# Editing an antibody Fv against a Pseudomonas DUF3077 protein

The target was a DUF3077 domain-containing protein from Pseudomonas: MNHQTLSETVQATPDLDGNKDLFNQLMAKVSKRAGAQTIYCELVVVQMLFHFAREAYASGIPLSSLRTAVDEAAVDVEHARTMGGSV

The starting Fv, its heavy chain (HC) and light chain (LC) each numbered sequentially, was: VH: QVQLLESGGKLVKPGGSLRLSCAASGFTDNLGLLIWIRQAPGKGLEWISYIRELTGRKIYADSLMGRFTISRDNAKNSLYLQMNSLRTEDTAVYYCARLEVFLIIETDEDEVENHWGQGTLVTVSS VL: DIVMTQSPLSLPVTPGEPASISCRSSQSLVDSNGNTYLEWYLQKPGQSPQLLIYLASNRYSGVPDRFSGSGSGTDFTLKISRVEAEDAGVYYCMQVYNYKLTFGGGTKVEIK

The predicted pose of the binder on its target:
């Protein structure tokens, strides 16, 4: 495949300003898929989450921190739903 | 090389049970979706169920949810379909398939990989 | 549930001529971001189905450029610009818009 993986892209972006730009590009791709309840979107989003978690864990971030981040993101969304907001 | 191979199809009487298997090999990750689809003789394709490889999340077609159970054995890299209370209208070729969707970082396009087995025939007849 | 309706049921085609197959969904397959969640499959005689088109218009790897998909909303078309003998078989559309999968009834393409 002629594609650059997420891990390869992060390694190729060595400075702080470049890393902020990469993050914004990745968040835009997630946003383009957010709100759609399709298996395609789920497969892509779960793949992204898997690769982020793998790289974070390999870099020394504790597993408990990764689990907490996922759990708290869900709590945050459910809280927004009870306040009458959109998801 | 990626391969899916179904097995276990045979003749079964109405009311009986049968377990189908799909041996999966040649995949380099567990980020895809494993799917059962069937095709009655001379008829079209009908989706039965799928299971997410990573999470084990299962979804069933509404008409079949109560009688069929999908499962996976990660150690053997095998997909299963347990079929209970079989009826004559369950007579079909049963396919397993795999779907994986890849994010392309350089563009906004997704790519897919899709593979099908060759099918296994289940006949439900008195 | 999303119902997928295909037409025609059968399509005899002379080699070298174009073919066009229609698929309609009972509700829109387009998400808020403009993606269209429709796939096309070909099942050649005696073979398993194979993917031709995903996301309504993207050709799957190895699929010849004579195949093209178009449409949005509820109306979709698969076109074959010049039909070849190896294109004979049954063509299915399938929606992947929600967490369920639904096939159309199929269109049999026969080479005359």
């Amino acid at each position: 495949m002629n594609h650059q993986t997420l891990s390869e892209t992060v390694q190729a972006t060595p400075d702080l300003d470049g890393n902020k730009d990469l993050f914004n590009q990745l968040m835009a791709k997630v946003s383009k898929r957010a709100g759609a309840q399709t298996i395609y979107c789920e497969l892509v989003v779960v793949q992204m989450l898997f690769h982020f978690a793998r790289e974070a864990y390999a870099s020394g971030i504790p597993l408990s921190s990764l689990r907490t981040a996922v759990d708290e993101a869900a709590v945050d969304v459910e809280h927004a739903r009870t306040m009458g907001g959109s998801v | 090389q990626v391969q899916l191979l179904e097995s276990g199809g045979k003749l079964v009487k109405p009311g009986g049970s049968l377990r189908l298997s799909c041996a999966a090999s040649g995949f380099t990750d567990n980020l895809g979706l494993l799917i059962w689809i069937r095709q009655a003789p001379g008829k079209g394709l009908e989706w039965i169920s799928y299971i997410r490889e990573l999470t084990g999340r299962k979804i069933y077609a509404d008409s079949l949810m109560g009688r069929f159970t999908i499962s996976r054995d990660n150690a053997k890299n095998s997909l299963y379909l347990q079929m209970n209370s079989l009826r004559t209208e369950d007579t079909a070729v049963y396919y397993c398939a795999r779907l994986e969707v890849f994010l392309i970082i350089e563009t906004d396009e997704d790519e897919v990989e899709n593979h099908w087995g060759q099918g296994t025939l289940v006949t439900v007849s008195s | 549930d999303i119902v997928m309706t295909q037409s025609p049921l059968s399509l005899p085609v002379t080699p070298g001529e174009p073919a066009s197959i229609s698929c309609r969904s009972s509700q829109s397959l387009v998400d808020s971001n403009g993606n269209t969640y429709l796939e096309w499959y070909l099942q050649k005689p005696g073979q398993s189905p194979q993917l031709l088109i995903y996301l309504a218009s993207n050709r799957y790897s190895g699929v010849p450029d004579r195949f093209s998909g178009s449409g949005s909303g509820t109306d979709f078309t698969l076109k074959i610009s010049r039909v070849e003998a190896e294109d004979a078989g049954v063509y299915y559309c399938m929606q992947v818009y929600n967490y369920k999968l639904t096939f159309g009834g199929g269109t049999k393409v026969e080479i005359k």

Every structure and outcome here came from computational prediction, and none from an assay.

Step 1. What HC F102G, HC I105L and LC V96P produced together was essentially unaltered predicted binding. In CDR-H3, HC F102 had grazed target Q47, while HC I105 lay against target L6 and T9 and made a backbone hydrogen bond to K29. In CDR-L3, LC V96 had rested on target Y40. The variant could not be placed reliably, so contacts could not explain the tie. The starting design remained the template, the best design so far and the base for the next edit.

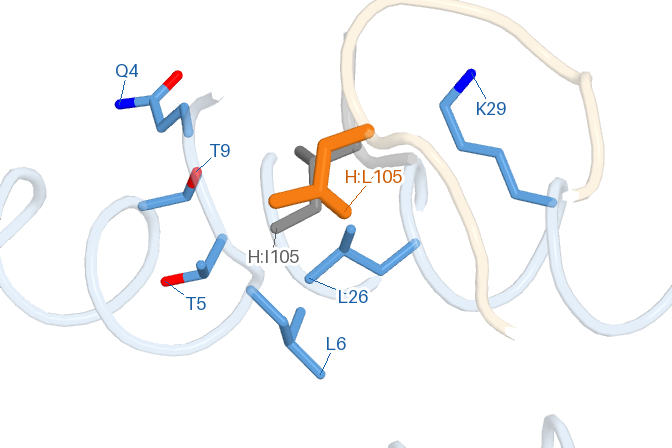
HC I105L near target L6, T9 and K29, with the old side chain in gray, the new one in orange and target residues in blue. Dashes in these pictures mark polar contacts in a single prediction; only those that persist from model to model count as bonds in the text.

Step 2. Carrying HC D110L, the modelled complex appeared more stable than the template. This CDR-H3 aspartate had formed a salt bridge with target R33. Leucine instead settled against target R33, A34 and Y40, and neighbouring HC E109 took up the salt bridge, although HC L103 lost a backbone hydrogen bond to target Q47. The loop probably profited from covering more nonpolar surface while still pairing the arginine's charge. The edit was carried forward.

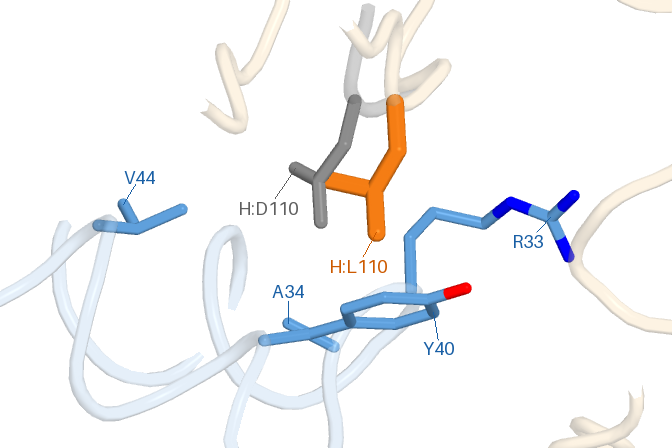
HC D110L with target R33, A34, Y40 and V44.

Step 3. With the template as the baseline, HC L99I kept predicted affinity about level. This CDR-H3 leucine had leaned on target L43, whereas isoleucine, which branches closer to the backbone, only brushed target Y40 and L43. Close packing here apparently mattered little, and the template stayed.

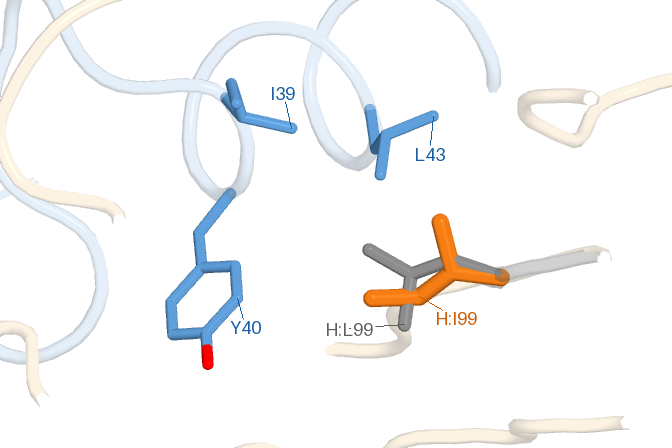
HC L99I with target I39, Y40 and L43.

Step 4. HC L33G was predicted to be highly detrimental to binding, relative to the template. The CDR-H1 leucine had sat against target L43, and with glycine no dependable pose emerged. Removing the side chain may have left a hydrophobic gap or loosened the loop. The edit was dropped.

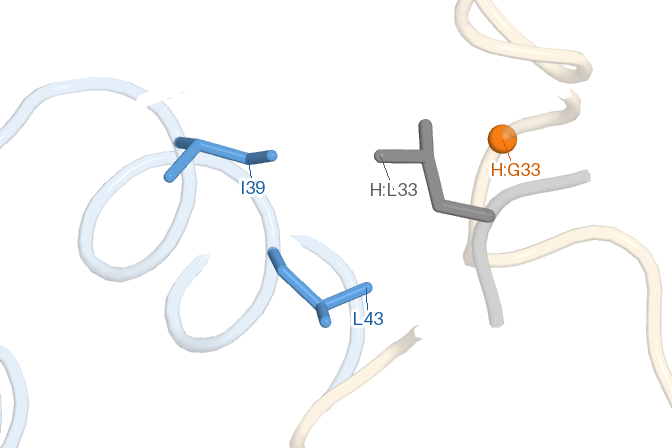
HC L33G with target I39 and L43.

Step 5. What HC L54P produced was weaker predicted binding. In CDR-H2, leucine had spanned target V46 and F50, one helical turn apart, but proline reached only V46. Farther away, LC N35 lost a hydrogen bond to target R33. Losing the aromatic partner was a plausible cause, as was proline's constraint on the backbone. The template kept its leucine.

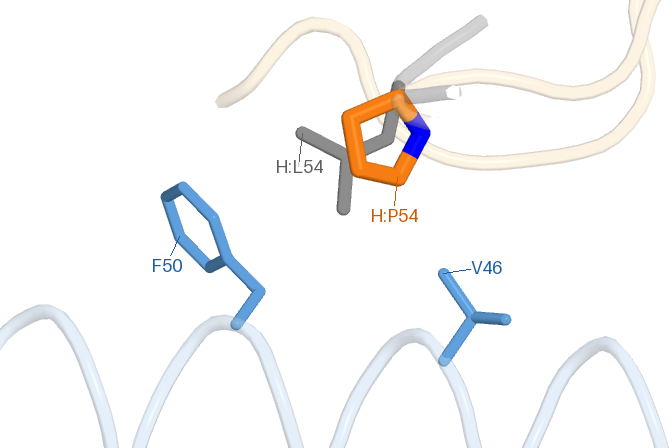
HC L54P with target V46 and F50.

Step 6. Carrying HC E109D, LC N35I and LC N98G, the modelled complex appeared about as stable as the template. The shorter acid at HC 109 lost the salt bridge to target R33, and isoleucine in CDR-L1 gave up the hydrogen bonds of LC N35 to target K32 and R33. In CDR-L3, LC G98 gained a backbone-to-backbone hydrogen bond with target I39. Gains and losses may have cancelled, or each may have been small. None of the edits was kept.

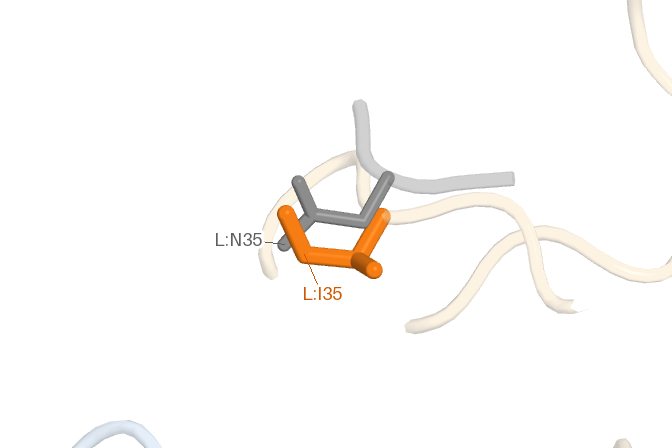
LC N35I, with the old binder laid onto the new pose and no target residue near enough to draw.

Step 7. Against the template, HC G32R, LC Y37I and LC L101T sharply lowered predicted affinity. In CDR-L1, LC Y37 had hydrogen-bonded to the backbone of target A34 and G35 and nestled against A34, T38 and Y40. LC L101 in CDR-L3 had met target I39, and HC G32 in CDR-H1 had skimmed target L43. Isoleucine cannot supply tyrosine's side-chain hydrogen bonds, but with three edits and no trustworthy pose, the blame could not be assigned. All were discarded.

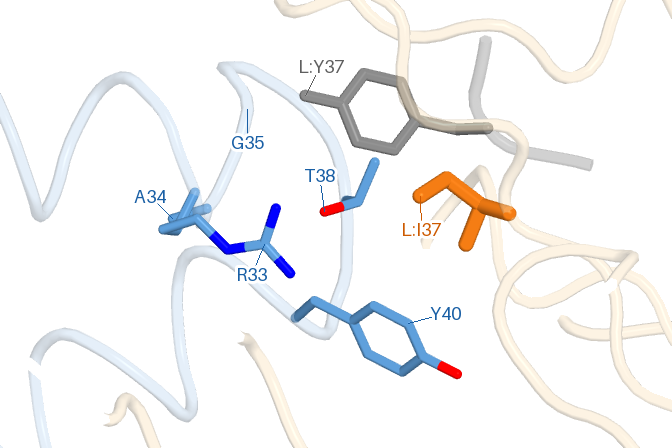
LC Y37I with target A34, G35, T38 and Y40.

Step 8. HC L54R was predicted to be neutral for binding. Arginine let go of target V46 but stayed against F50, and HC R52 gained a hydrogen bond to the backbone of target L43. Since proline had kept only target V46 and fared worse, F50 looked like the more valuable partner, one that arginine's long side chain could also cover. The template was unchanged.

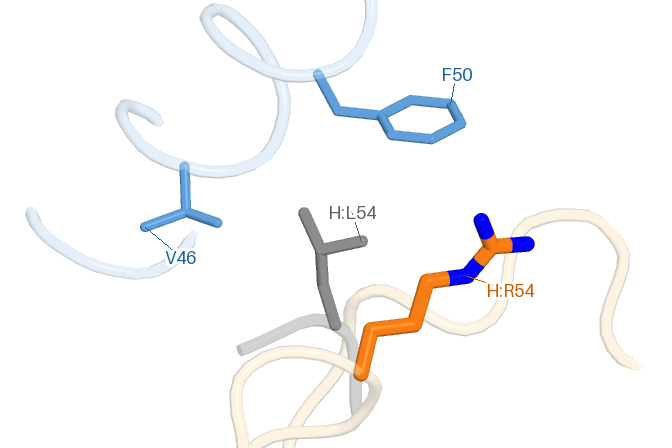
HC L54R with target V46 and F50.

Step 9. What LC N98I produced was much the same predicted binding. Asparagine had only brushed target I39, and isoleucine made similarly glancing contact with target Q37, T38 and I39. Elsewhere, target R33 gained bonds to HC D108 and lost one to LC N35. A hydrophobic side chain presumably offered little without close packing, and the edit was not kept.

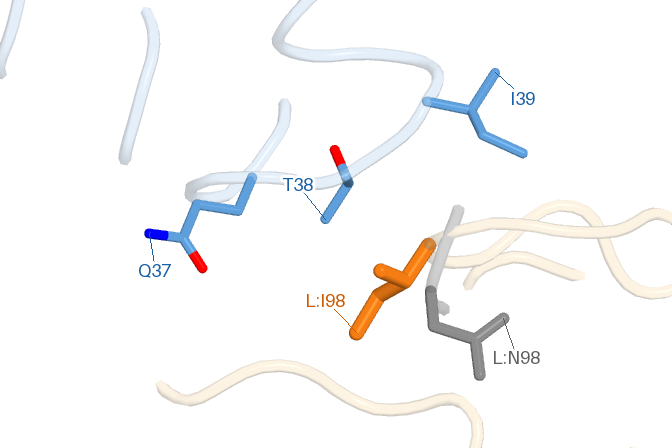
LC N98I with target Q37, T38 and I39.

Step 10. Carrying LC L55D, the modelled complex appeared less stable than the template. This CDR-L2 leucine had rested on target Y40. Aspartate formed a salt bridge with target R33 instead, while HC L110 and LC Y37 each lost an interaction with target A34. The new ion pair probably could not repay the lost packing and the cost of stripping water from a charge. The leucine stayed.

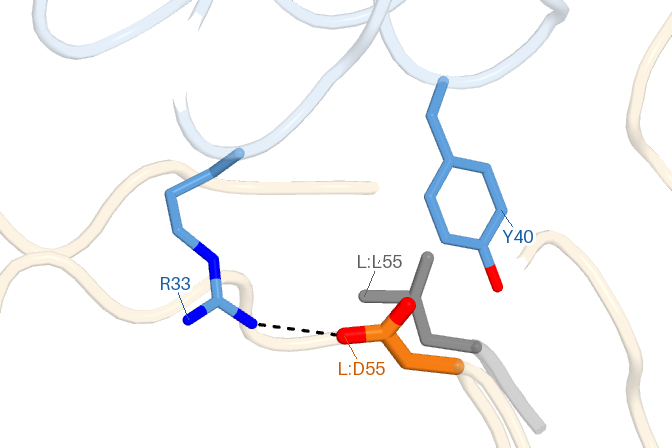
LC L55D with target R33 and Y40.

Step 11. With the template as the baseline, HC L33F, HC L110T and LC N98I lowered predicted affinity. HC L33 had contacted target L43, and HC L110 had covered target R33, A34 and Y40, but the variant's pose was too uncertain to read. LC N98I had been neutral alone, which pointed toward the HC edits: phenylalanine might have been too bulky, or threonine too small and polar. The template stood.

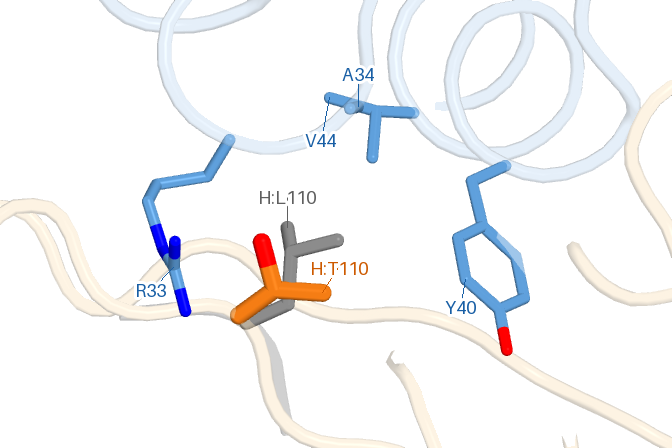
HC L110T, with the variant laid onto the earlier design's pose, beside target R33, A34, Y40 and V44.

Step 12. HC F102W was likely, by the prediction, neutral for binding. Phenylalanine had grazed target Q47, and tryptophan merely grazed target V44 and Q47. The larger ring seemed to find no pocket to fill, and it was not carried forward.

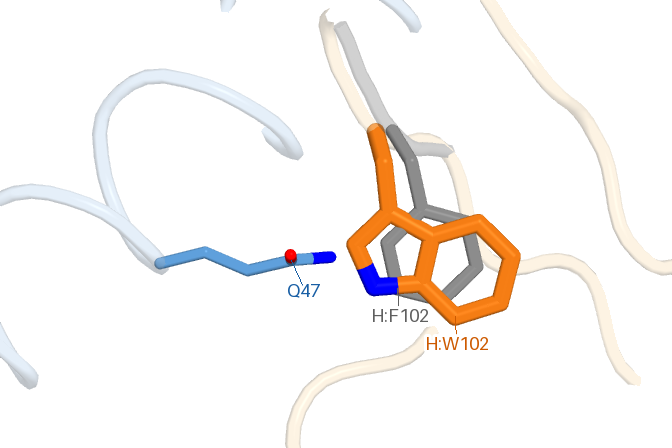
HC F102W with target Q47.

Step 13. What HC L110F produced was tighter predicted binding. Leucine had lain against target R33, A34 and Y40, whereas phenylalanine held Y40 and reached V44. HC L103 also shifted from target V30 to R33 and V44, and HC I105 gained a backbone hydrogen bond to target K29. The ring plausibly suited the nonpolar patch spanning adjacent turns of the target helix. This variant became the template.

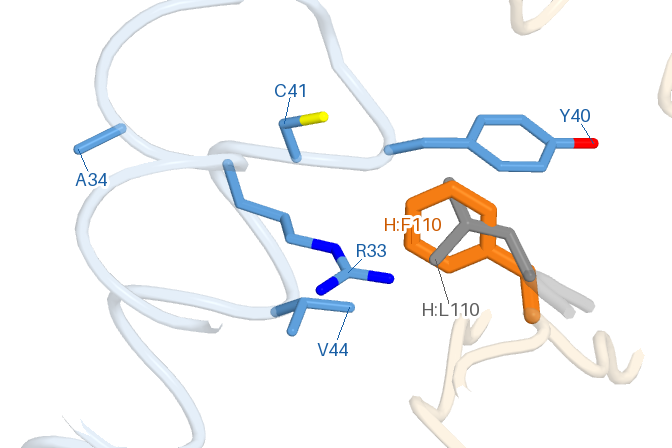
HC L110F with target R33, A34, Y40 and V44.

Step 14. Carrying HC R52I, the modelled complex appeared more stable than the template. The CDR-H2 arginine had formed a salt bridge with target E42, and isoleucine instead fitted against target I39, E42 and L43. Around it, HC L33 gained contact with target I39, and HC L54 and T55 with target V46. A compact hydrophobic residue probably matched this largely nonpolar helix face better, especially with HC R57 available to pair with target E42. The edit was kept.

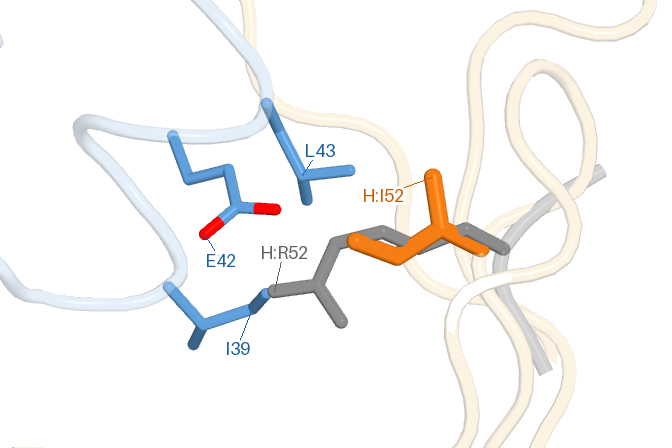
HC R52I with target I39, E42 and L43.

Step 15. Against the template, HC L31F, HC T107D and HC F110L together raised predicted affinity. In CDR-H1, HC L31 had touched target Q47 and F50, and phenylalanine extended that reach to H51. HC 107, in CDR-H3, had no lasting target contact before or after. The restored HC L110 returned to target R33, A34 and Y40, and HC E109 regained its salt bridge with R33. This step alone could not apportion the credit, and all three edits entered the template.

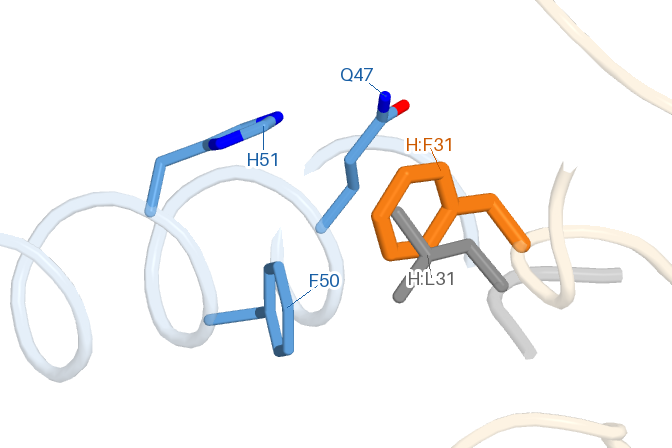
HC L31F with target Q47, F50 and H51.

Step 16. HC F31L was predicted to be detrimental to binding, relative to the template. Leucine still met target Q47 and F50 and even added a backbone hydrogen bond to Q47, but it lost H51. This reversal isolated HC 31 and showed that phenylalanine contributed, probably by laying a broader surface against the target's two rings. The template kept HC F31.

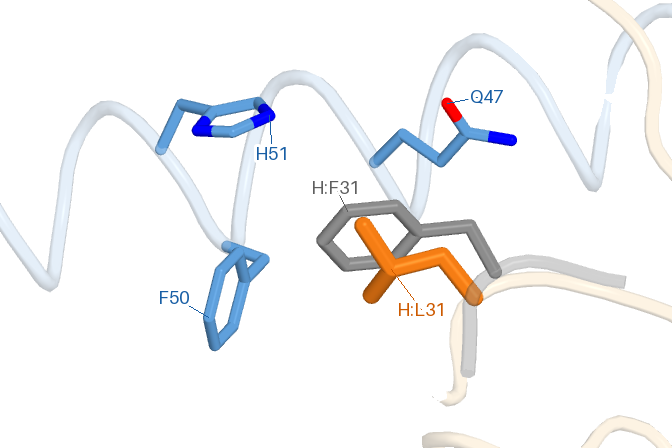
HC F31L with target Q47, F50 and H51.

The best design overall came from step 15 and was predicted to bind far better than the start, with a confidently modelled interface. It carried HC L31F, R52I, T107D and D110L: VH: QVQLLESGGKLVKPGGSLRLSCAASGFTDNFGLLIWIRQAPGKGLEWISYIIELTGRKIYADSLMGRFTISRDNAKNSLYLQMNSLRTEDTAVYYCARLEVFLIIEDDELEVENHWGQGTLVTVSS VL: DIVMTQSPLSLPVTPGEPASISCRSSQSLVDSNGNTYLEWYLQKPGQSPQLLIYLASNRYSGVPDRFSGSGSGTDFTLKISRVEAEDAGVYYCMQVYNYKLTFGGGTKVEIK

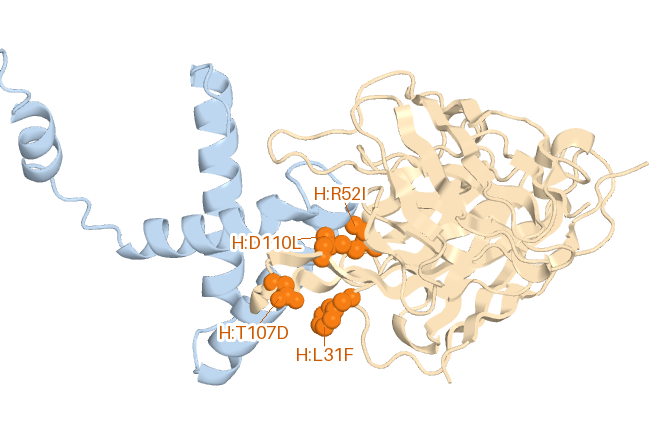
The whole final complex, with the target in pale blue, the binder in pale orange and the side chains that differ from the start as orange spheres.

What the predictions favored was hydrophobic coverage of the target helix from I39 to H51. That meant an aromatic ring at HC 31 for target Q47, F50 and H51, aliphatic side chains at HC 33 and 52 for target I39 and L43, and a residue at HC 54 long enough to reach target F50. Target Y40 sat among HC L99, V101 and L110 and LC Y37, L55 and V96, and hydrogen-bonded to LC E39. At HC 110, leucine beat aspartate and phenylalanine beat leucine as single edits, although the final design carried leucine.

Polar contacts bordered this core. The acids HC D108 and E109 faced target K29, K32 and R33, HC R57 paired with target E42, and LC N33, N35 and Y37 hydrogen-bonded to the target backbone, though none of these was tested alone.

The predictions disfavored glycine at HC 33, proline at HC 54 and aspartate at LC 55, and gave no reward for extra hydrophobic bulk at HC 102 or LC 98. At HC 52, HC 110 and LC 55 alike, they preferred a well-packed nonpolar side chain to a salt bridge.